Designing a nanobody against a PemK-like toxin from Nocardia

The target is a PemK-like, MazF-like toxin of a type II toxin-antitoxin system in Nocardia: MKTFTTAKNVWLAVGQLWTDIYRDGTRVLLVTDFAEPTTDAKGRARCQVSYRVVVRDGAQTTSARVQRIDADRLADPKLYALVTDPKLLAWVRGVQA

The starting binder is a nanobody: EVQLVESGGGLVQPGGSLRLSCAASDYTLSTYAIGWYRQAPGKGREFVAAITRRGTTYYADSVKGRFTISRDNSKNTVYLQMNSLRAEDTAVYYCAAKRHLFTDSAYWGQGTQVTVSS

In silico complex, binder last:
Amino acid sequence: MKTFTTAKNVWLAVGQLWTDIYRDGTRVLLVTDFAEPTTDAKGRARCQVSYRVVVRDGAQTTSARVQRIDADRLADPKLYALVTDPKLLAWVRGVQA
Amino acid sequence: EVQLVESGGGLVQPGGSLRLSCAASDYTLSTYAIGWYRQAPGKGREFVAAITRRGTTYYADSVKGRFTISRDNSKNTVYLQMNSLRAEDTAVYYCAAKRHLFTDSAYWGQGTQVTVSS
């Protein structure tokens, strides 16, 4: 599974990097997988998103720990934002931009 | 509109030190994350160091241990202390102010030249 689109039309994909803006960018999350989508009682698609933390508190990390978050929470613009700065993308991935 | 001014660049010998400043005269920098980036001739602009609103610091691997970013909110200024300078640090250095560090929405300064040469 490579992608999931939330009920509010936010597109999520394996390989995306998201930062926790509600915590001032303390973490960067790498999306690694999607659970099998389900449908809630109102007919809305739901999905658990697997991720690893790849940046924590100013440093890159190689943690193998997989964590999960509801897709609607990851897609909440008050809580998370997609990492879009190309120079910081390169730094997070270990490649110079 | 946010206007940033870098200063403190110059010519220095290898092993030397410089302190760069990033300041704004018309607004408070304390509400922004601040990043330093550099661009050497013939190369793309690369990340150097950043400091969040709350003081968390980030460094590119090539500068970690040699450069220190700090902020002094009473002076509305962010500093980049550069020690143990090497020829490969030669570049134009830019500061950028961002509401969120990892987004591409930034206000940029004009740049200050750093030249490390014997």
């Amino acid at each position: 599974m490579k992608t999931f689109t939330t009920a509010k039309n936010v597109w999520l994909a394996v390989g995306q990097l998201w930062t926790d803006i509600y915590r001032d960018g303390t973490r960067v999350l790498l999306v690694t997988d999607f659970a099998e989508p389900t449908t809630d009682a109102k007919g809305r698609a739901r999905c658990q998103v697997s991720y690893r933390v790849v940046v924590r508190d100013g440093a890159q990390t190689t943690s193998a720990r997989v964590q999960r978050i509801d897709a609607d929470r990851l897609a909440d613009p008050k809580l998370y934002a997609l990492v879009t700065d190309p120079k910081l993308l390169a730094w997070v991935r270990g490649v110079q931009a | 509109e946010v206007q940033l001014v870098e200063s403190g660049g110059g010519l220095v010998q290898p092993g030397g030190s410089l302190r760069l400043s990033c300041a704004a005269s018309d607004y408070t920098l304390s509400t922004y994350a601040i990043g330093w980036y550099r661009q050497a001739p013939g190369k793309g602009r690369e990340f150097v160091a950043a400091i969040t609103r709350r003081g968390t610091t980030y460094y590119a691997d090539s500068v970690k241990g040699r450069f220190t970013i700090s902020r002094d909110n009473s002076k509305n200024t962010v500093y980049l202390q550069m020690n143990s300078l090497r020829a490969e640090d030669t570049a134009v250095y830019y500061c950028a102010a961002k509401r969120h560090l990892f987004t591409d929405s930034a206000y940029w300064g004009q740049g200050t030249q750093v030249t490390v040469s014997s």

Numbering runs sequentially along each chain, not by an antibody scheme. All structures and binding effects here are predictions, not experimental findings.

The site has two main parts. On one side, the target's loop from Val83 to Asp85 leads into a helix carrying Lys87, Leu88 and Trp91. The binder's framework lays Phe47 against that helix, Tyr37 and Lys98 hold the target's Asp85 by a hydrogen bond and a salt bridge, and CDR3 runs along the loop. On the other side, CDR2 meets the target loops around Asp24 and Asp57. Each step makes swaps in the best binder so far, the incumbent.

The first step is Leu101→Phe, at a CDR3 leucine that rests against the target's Leu88. Predicted affinity is far lower, and the binder can no longer be placed with confidence. A rigid aromatic ring is probably too bulky for the space beside the helix.

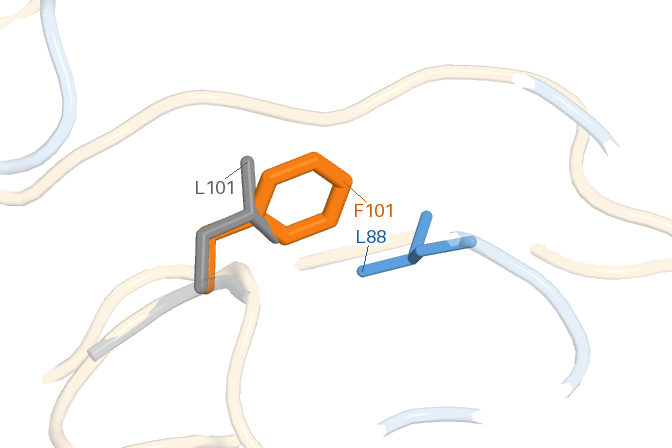
Leu101→Phe beside target Leu88, with the old side chain gray, the new one orange and the target blue. Here and below, any dashes link polar atoms that lie close in one sampled model; the text counts only contacts that most of the models share.

Next comes Tyr58→Gln + Phe102→Ile. In CDR2, Tyr58 hydrogen-bonds to the backbone of target Gly25 and lies against Val55, Gly58 and Trp91. In CDR3, Phe102 sits among target Thr19, Val28, Val83 and Leu88, its backbone pairing with those of Thr84 and Asp85. Computed binding goes down sharply, leaving no reliable pose. Both swaps remove a ring from a largely nonpolar surface, so either could be responsible.

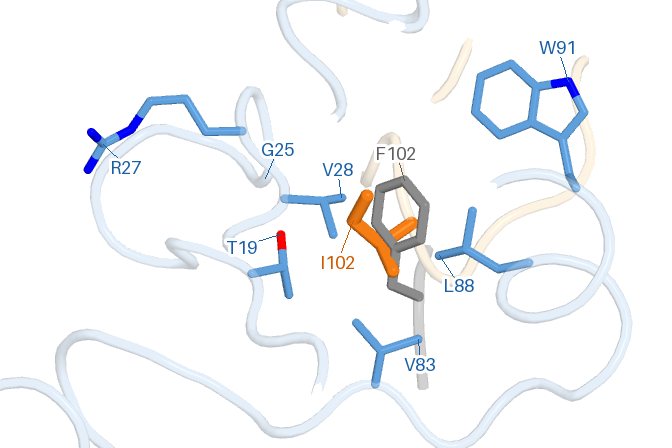
Phe102→Ile among target residues including Thr19, Val28, Val83 and Leu88.

Step three is Arg54→Gly + Tyr59→Phe + Asp104→Leu. These residues hydrogen-bond through their backbones to target Asp24, Trp91 and Thr84 respectively; the arginine also leans on Asp24, and the aspartate on Thr84. Predicted binding is improved, and this becomes the incumbent. All three backbone bonds survive, as they need no particular side chain, while the packing at 54 and a contact between framework Arg45 and target Lys87 disappear. The contacts do not explain the gain.

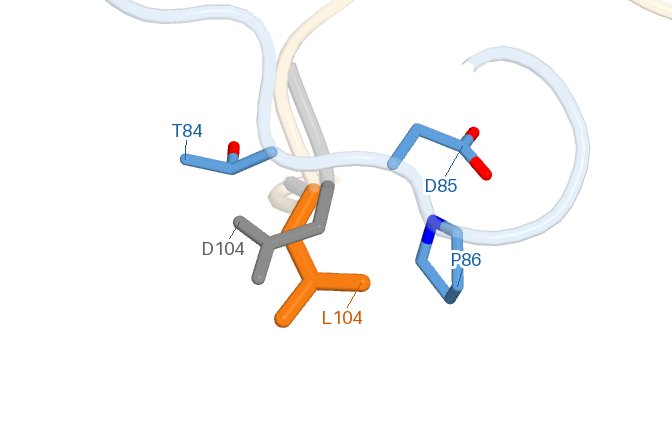
Asp104→Leu next to target Thr84, Asp85 and Pro86.

Thr52→Tyr + Arg53→Tyr changes two CDR2 residues that hold the target's Asp24, the threonine by a hydrogen bond and the arginine by a salt bridge and a backbone bond. The pair is predicted to destabilize the complex severely. No dependable pose emerges; plausibly, two large rings cannot reproduce this close polar fit around a carboxylate.

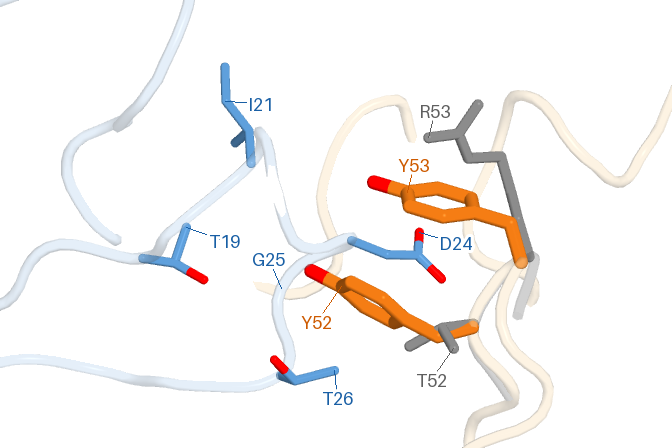
Thr52→Tyr + Arg53→Tyr laid onto the earlier pose, near target Ile21, Asp24 and Thr26.

In His100→Pro + Phe102→Asn, the CDR3 histidine starts out against target Ile21, while the phenylalanine's contacts now extend to target Trp91 and Val92. This variant is far inferior by the score, and its placement is uncertain. Asparagine is a poor match for a greasy pocket and proline may distort the loop, but their effects cannot be separated.

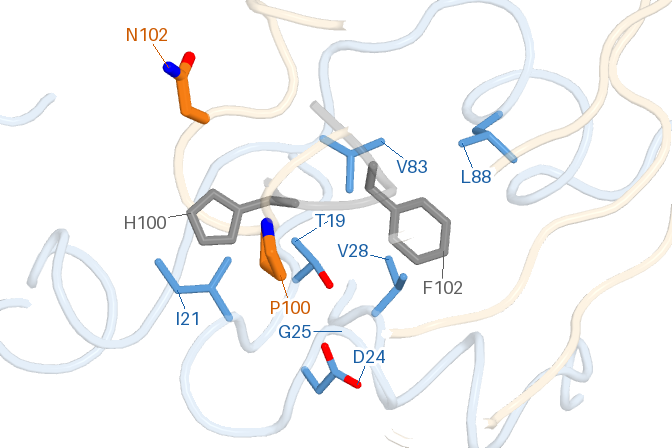
His100→Pro + Phe102→Asn overlaid on the earlier pose, with target Ile21, Val28, Val83 and Leu88.

Step six pairs Thr56→Ser + Leu104→Asp. Thr56, in CDR2, touches target Asp57, and Leu104 lies against target Thr84 and bonds to it through the backbone. Predicted binding is greatly reduced, with no convincing pose. The starting binder docks with aspartate at 104, so suspicion falls on the lost threonine methyl or on the combination.

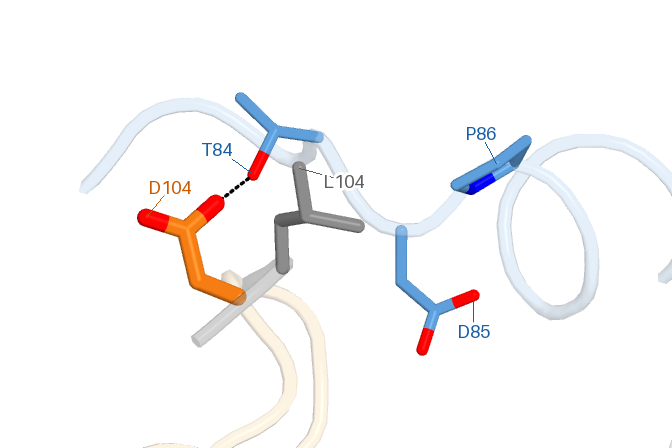
Leu104→Asp alongside target Thr84, Asp85 and Pro86.

Thr52→His + Arg53→Ser + Tyr58→Gly alters two partners of target Asp24, along with the tyrosine that spans target Gly25, Gly58 and Trp91. Computed binding goes down steeply, and the binder finds no settled position. Removing the whole tyrosine side chain is likely costly, though the other swaps may contribute.

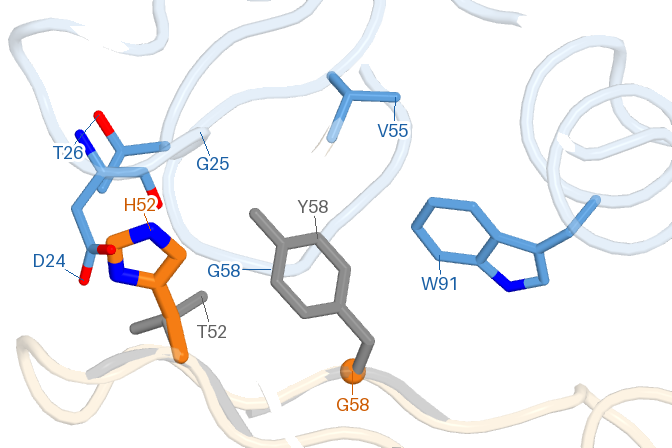
Tyr58→Gly and Thr52→His laid onto the earlier pose, near target Asp24, Gly25, Val55 and Trp91.

Step eight, Thr52→Ser + Leu101→Val, shortens a hydrogen-bonding partner of target Asp24 and the leucine against target Leu88. Predicted affinity is higher, so both swaps go forward. Serine keeps a hydroxyl and the bond to Asp24, while valine only grazes Leu88. Smaller side chains may let the loops seat more comfortably, which fits the poor showing of larger ones at both positions, but neither swap is tested alone.

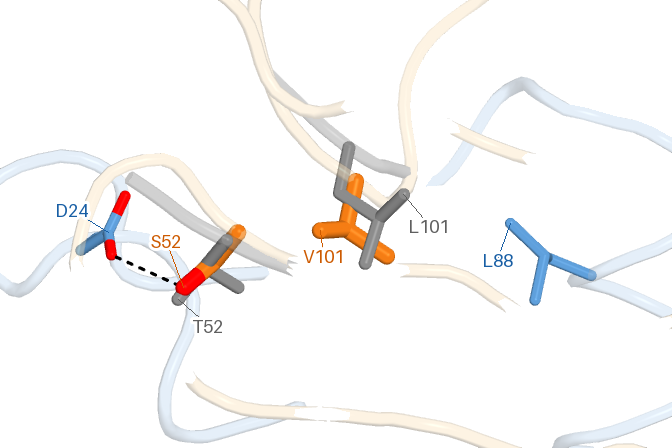
Thr52→Ser + Leu101→Val with target Asp24 and Leu88.

Leu104→Phe + Ser105→Tyr puts two rings into CDR3, where the leucine contacts target Thr84 and the serine just brushes Asp85. The result is inferior by the score. Phe104 keeps the leucine's contacts and Tyr105 now lies against target Asp85. More contact is no help here, perhaps because it crowds a carboxylate that is better served by charged partners or water.

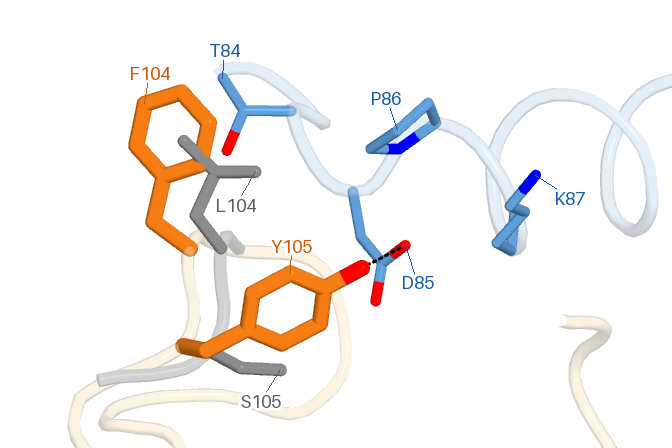
Leu104→Phe + Ser105→Tyr along the target stretch from Thr84 to Lys87.

Arg53→Asn + Thr57→Leu involves two CDR2 residues that, in this incumbent, only skim target Asp24 and Gly58 respectively. Predicted affinity is much lower. Asn53 makes a backbone hydrogen bond to Asp24 and Leu57 stays peripheral, so the contacts offer little explanation. Losing a positive charge near an acidic loop is one possibility, and a change in CDR2's shape another.

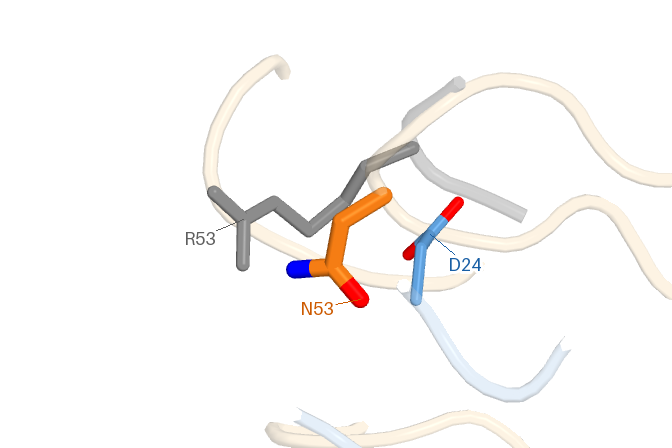
Arg53→Asn beside target Asp24.

Step eleven is His100→Tyr + Val101→Phe + Leu104→Glu, at residues that meet target Ile21, Leu88 (lightly) and Thr84. The set is predicted to destabilize the complex badly, and gives no trustworthy pose. Phenylalanine at 101 is the natural suspect, given its effect alone in the first step, although the other two are not cleared.

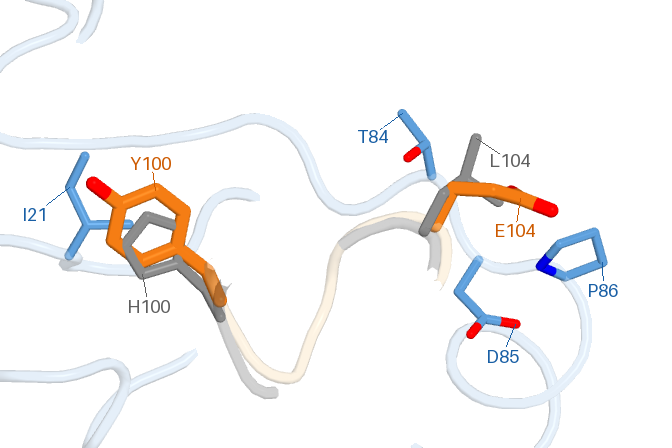
Leu104→Glu and His100→Tyr with target Ile21, Thr84, Asp85 and Pro86.

Leu104→Asp now appears by itself, replacing the leucine that rests on target Thr84 and bonds to it through the backbone. Computed binding goes up, making this the incumbent. Aspartate keeps both contacts and adds a side-chain hydrogen bond to Thr84, a likely source of the gain. CDR2 shifts too: binder Thr56 and the Tyr58 hydrogen bond move to target Thr26, and Tyr58 regains target Val55, while framework Arg45 loses a backbone bond to target Lys87. In hindsight, leucine probably does not account for step three's gain, nor aspartate alone for step six's loss, though the backgrounds differ.

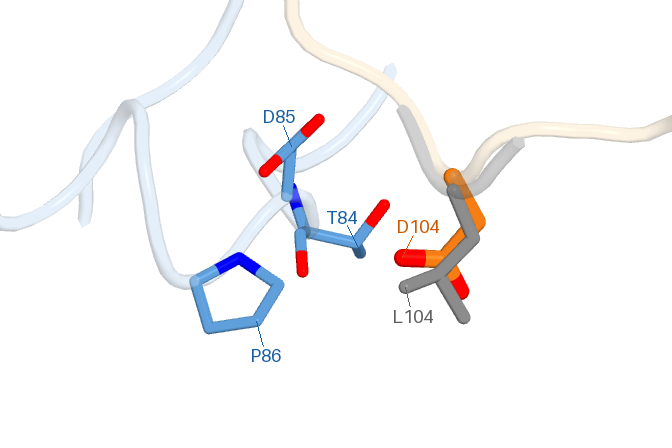
Leu104→Asp at target Thr84, with Asp85 and Pro86 nearby.

Then comes Thr56→Ile + Tyr58→Phe + Thr103→Arg. Thr56 touches target Thr26; Tyr58 bonds to that residue's backbone and contacts Val55, Gly58 and Trp91; and Thr103, in CDR3, sits loosely near target Thr19, Ala81, Leu82, Thr84 and Asp85. Predicted binding is essentially unchanged, and the incumbent stays. Ile56 adds contact with target Asp57, and Arg103 meets Ala81 and bonds to the Leu82 backbone. Phe58 loses the hydrogen bond but lies against target Thr26, Gly58 and Trp91. The ring may matter more than its hydroxyl, though gains and losses could be cancelling.

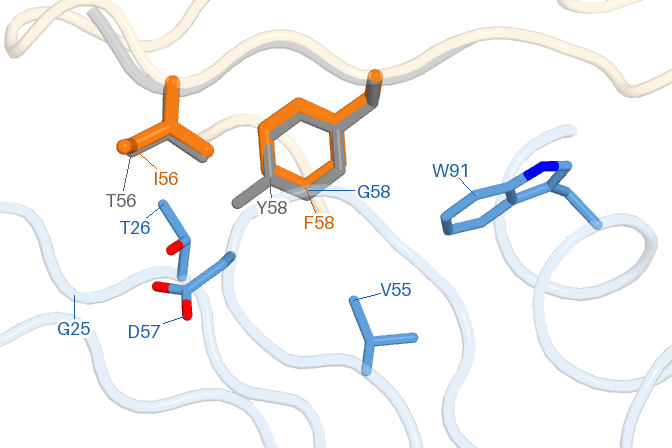
Tyr58→Phe and Thr56→Ile among target Thr26, Val55, Asp57, Gly58 and Trp91.

In Gly54→Arg + Thr56→Ile + Phe59→Tyr, the glycine and phenylalanine make backbone bonds to target Asp24 and Trp91, and the threonine touches Thr26. By the score, the variant is far inferior. The backbone bonds persist, Arg54 leans on target Asp24 and Ile56 reaches Asp57, but binder Tyr58 loses target Val55 and moves its hydrogen bond back to Gly25. Since Ile56 is tolerated in the previous combination, the two reversions look the likelier cause, perhaps through the conformation of CDR2.

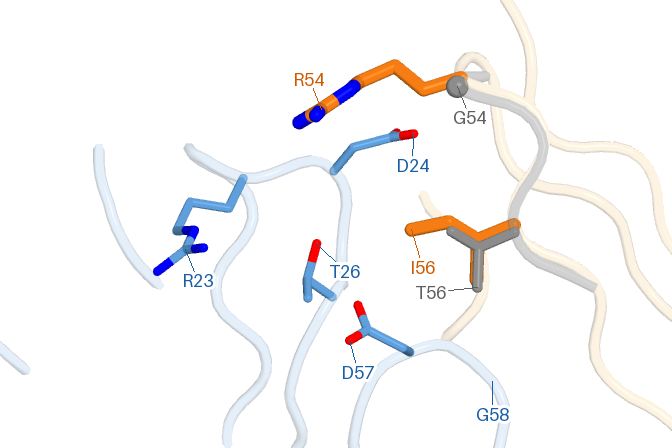
Thr56→Ile and Gly54→Arg near target Asp24, Thr26 and Asp57.

Tyr58→Asn changes only the tyrosine that bonds to the target's Thr26 backbone and covers Val55, Gly58 and Trp91. Predicted affinity is far lower, and no pose is convincing. Asparagine can hydrogen-bond but is presumably too short and polar to span this surface, which supports the case for a ring here.

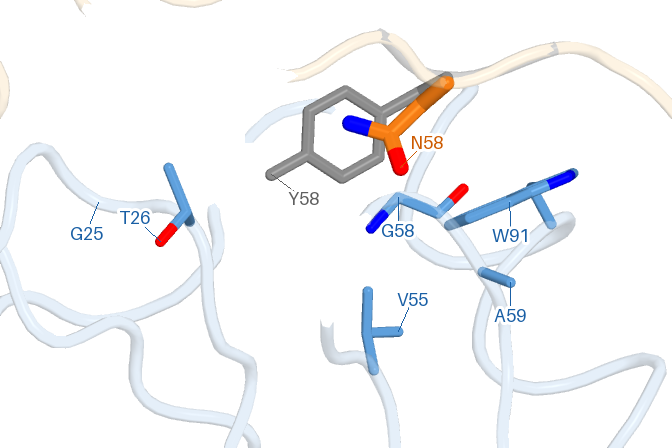
Tyr58→Asn overlaid on the earlier pose, with target Thr26, Val55, Gly58 and Trp91.

Step sixteen is Gly54→Asp + Phe102→Tyr + Asp104→Pro. Gly54 bonds to target Asp24, Phe102 fills the nonpolar pocket, and Asp104 holds target Thr84 by both backbone and side chain. Computed binding goes down heavily, without a reliable pose. Each swap has a possible cost: a negative charge beside Asp24, a hydroxyl in a greasy pocket, and a proline lacking both the backbone NH and the carboxylate.

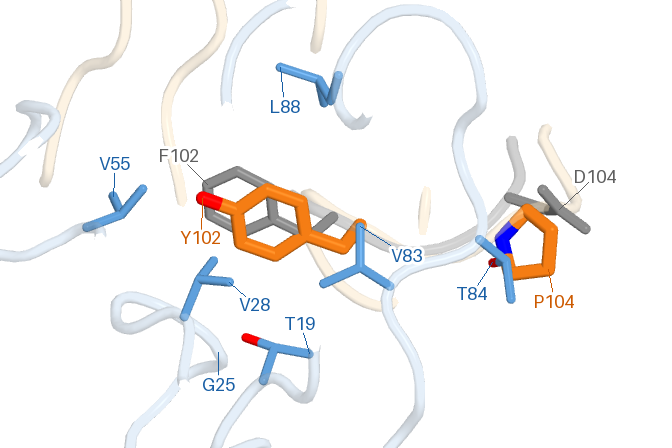
Phe102→Tyr and Asp104→Pro laid onto the earlier pose, near target Val28, Val83, Thr84 and Leu88.

The best design overall is the one from step twelve: EVQLVESGGGLVQPGGSLRLSCAASDYTLSTYAIGWYRQAPGKGREFVAAISRGGTTYFADSVKGRFTISRDNSKNTVYLQMNSLRAEDTAVYYCAAKRHVFTDSAYWGQGTQVTVSS

It differs from the start by Thr52→Ser + Arg54→Gly + Tyr59→Phe + Leu101→Val, with position 104 back at aspartate. Its predicted affinity is far higher than the starting binder's, and its interface is modelled with confidence.

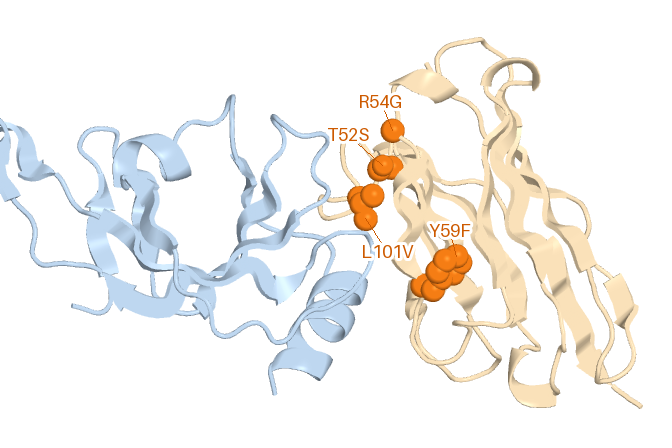
The whole final complex, with the target pale blue, the binder pale orange and side chains that differ from the start as orange spheres.

The predictions favor a binder built around two aromatic anchors. Phe102 occupies the pocket formed by target Thr19, Val28, Val55, Val83, Leu88, Trp91 and Val92, with its backbone paired to Thr84 and Asp85. A ring at binder position 58, tyrosine or possibly phenylalanine, covers target Gly58 and Trp91. Around these, the binder keeps His100 on target Ile21, Phe47 on the helix, and Tyr37 and Lys98 at target Asp85, though the last three are never varied.

At the polar edges, the predictions favor a small hydroxyl side chain at binder position 52 for target Asp24, and aspartate at 104 for target Thr84. They also favor keeping the binder's Arg53, the Gly54 and Phe59 pair, and a compact aliphatic residue at 101. The clearest things to avoid are phenylalanine at 101 and a short polar residue at 58. Combined swaps also warn against replacing Phe102, adding bulk at 52, trimming Thr56 to serine, or putting proline at 100 or 104. Extra contact alone does not reliably improve predicted binding on this surface.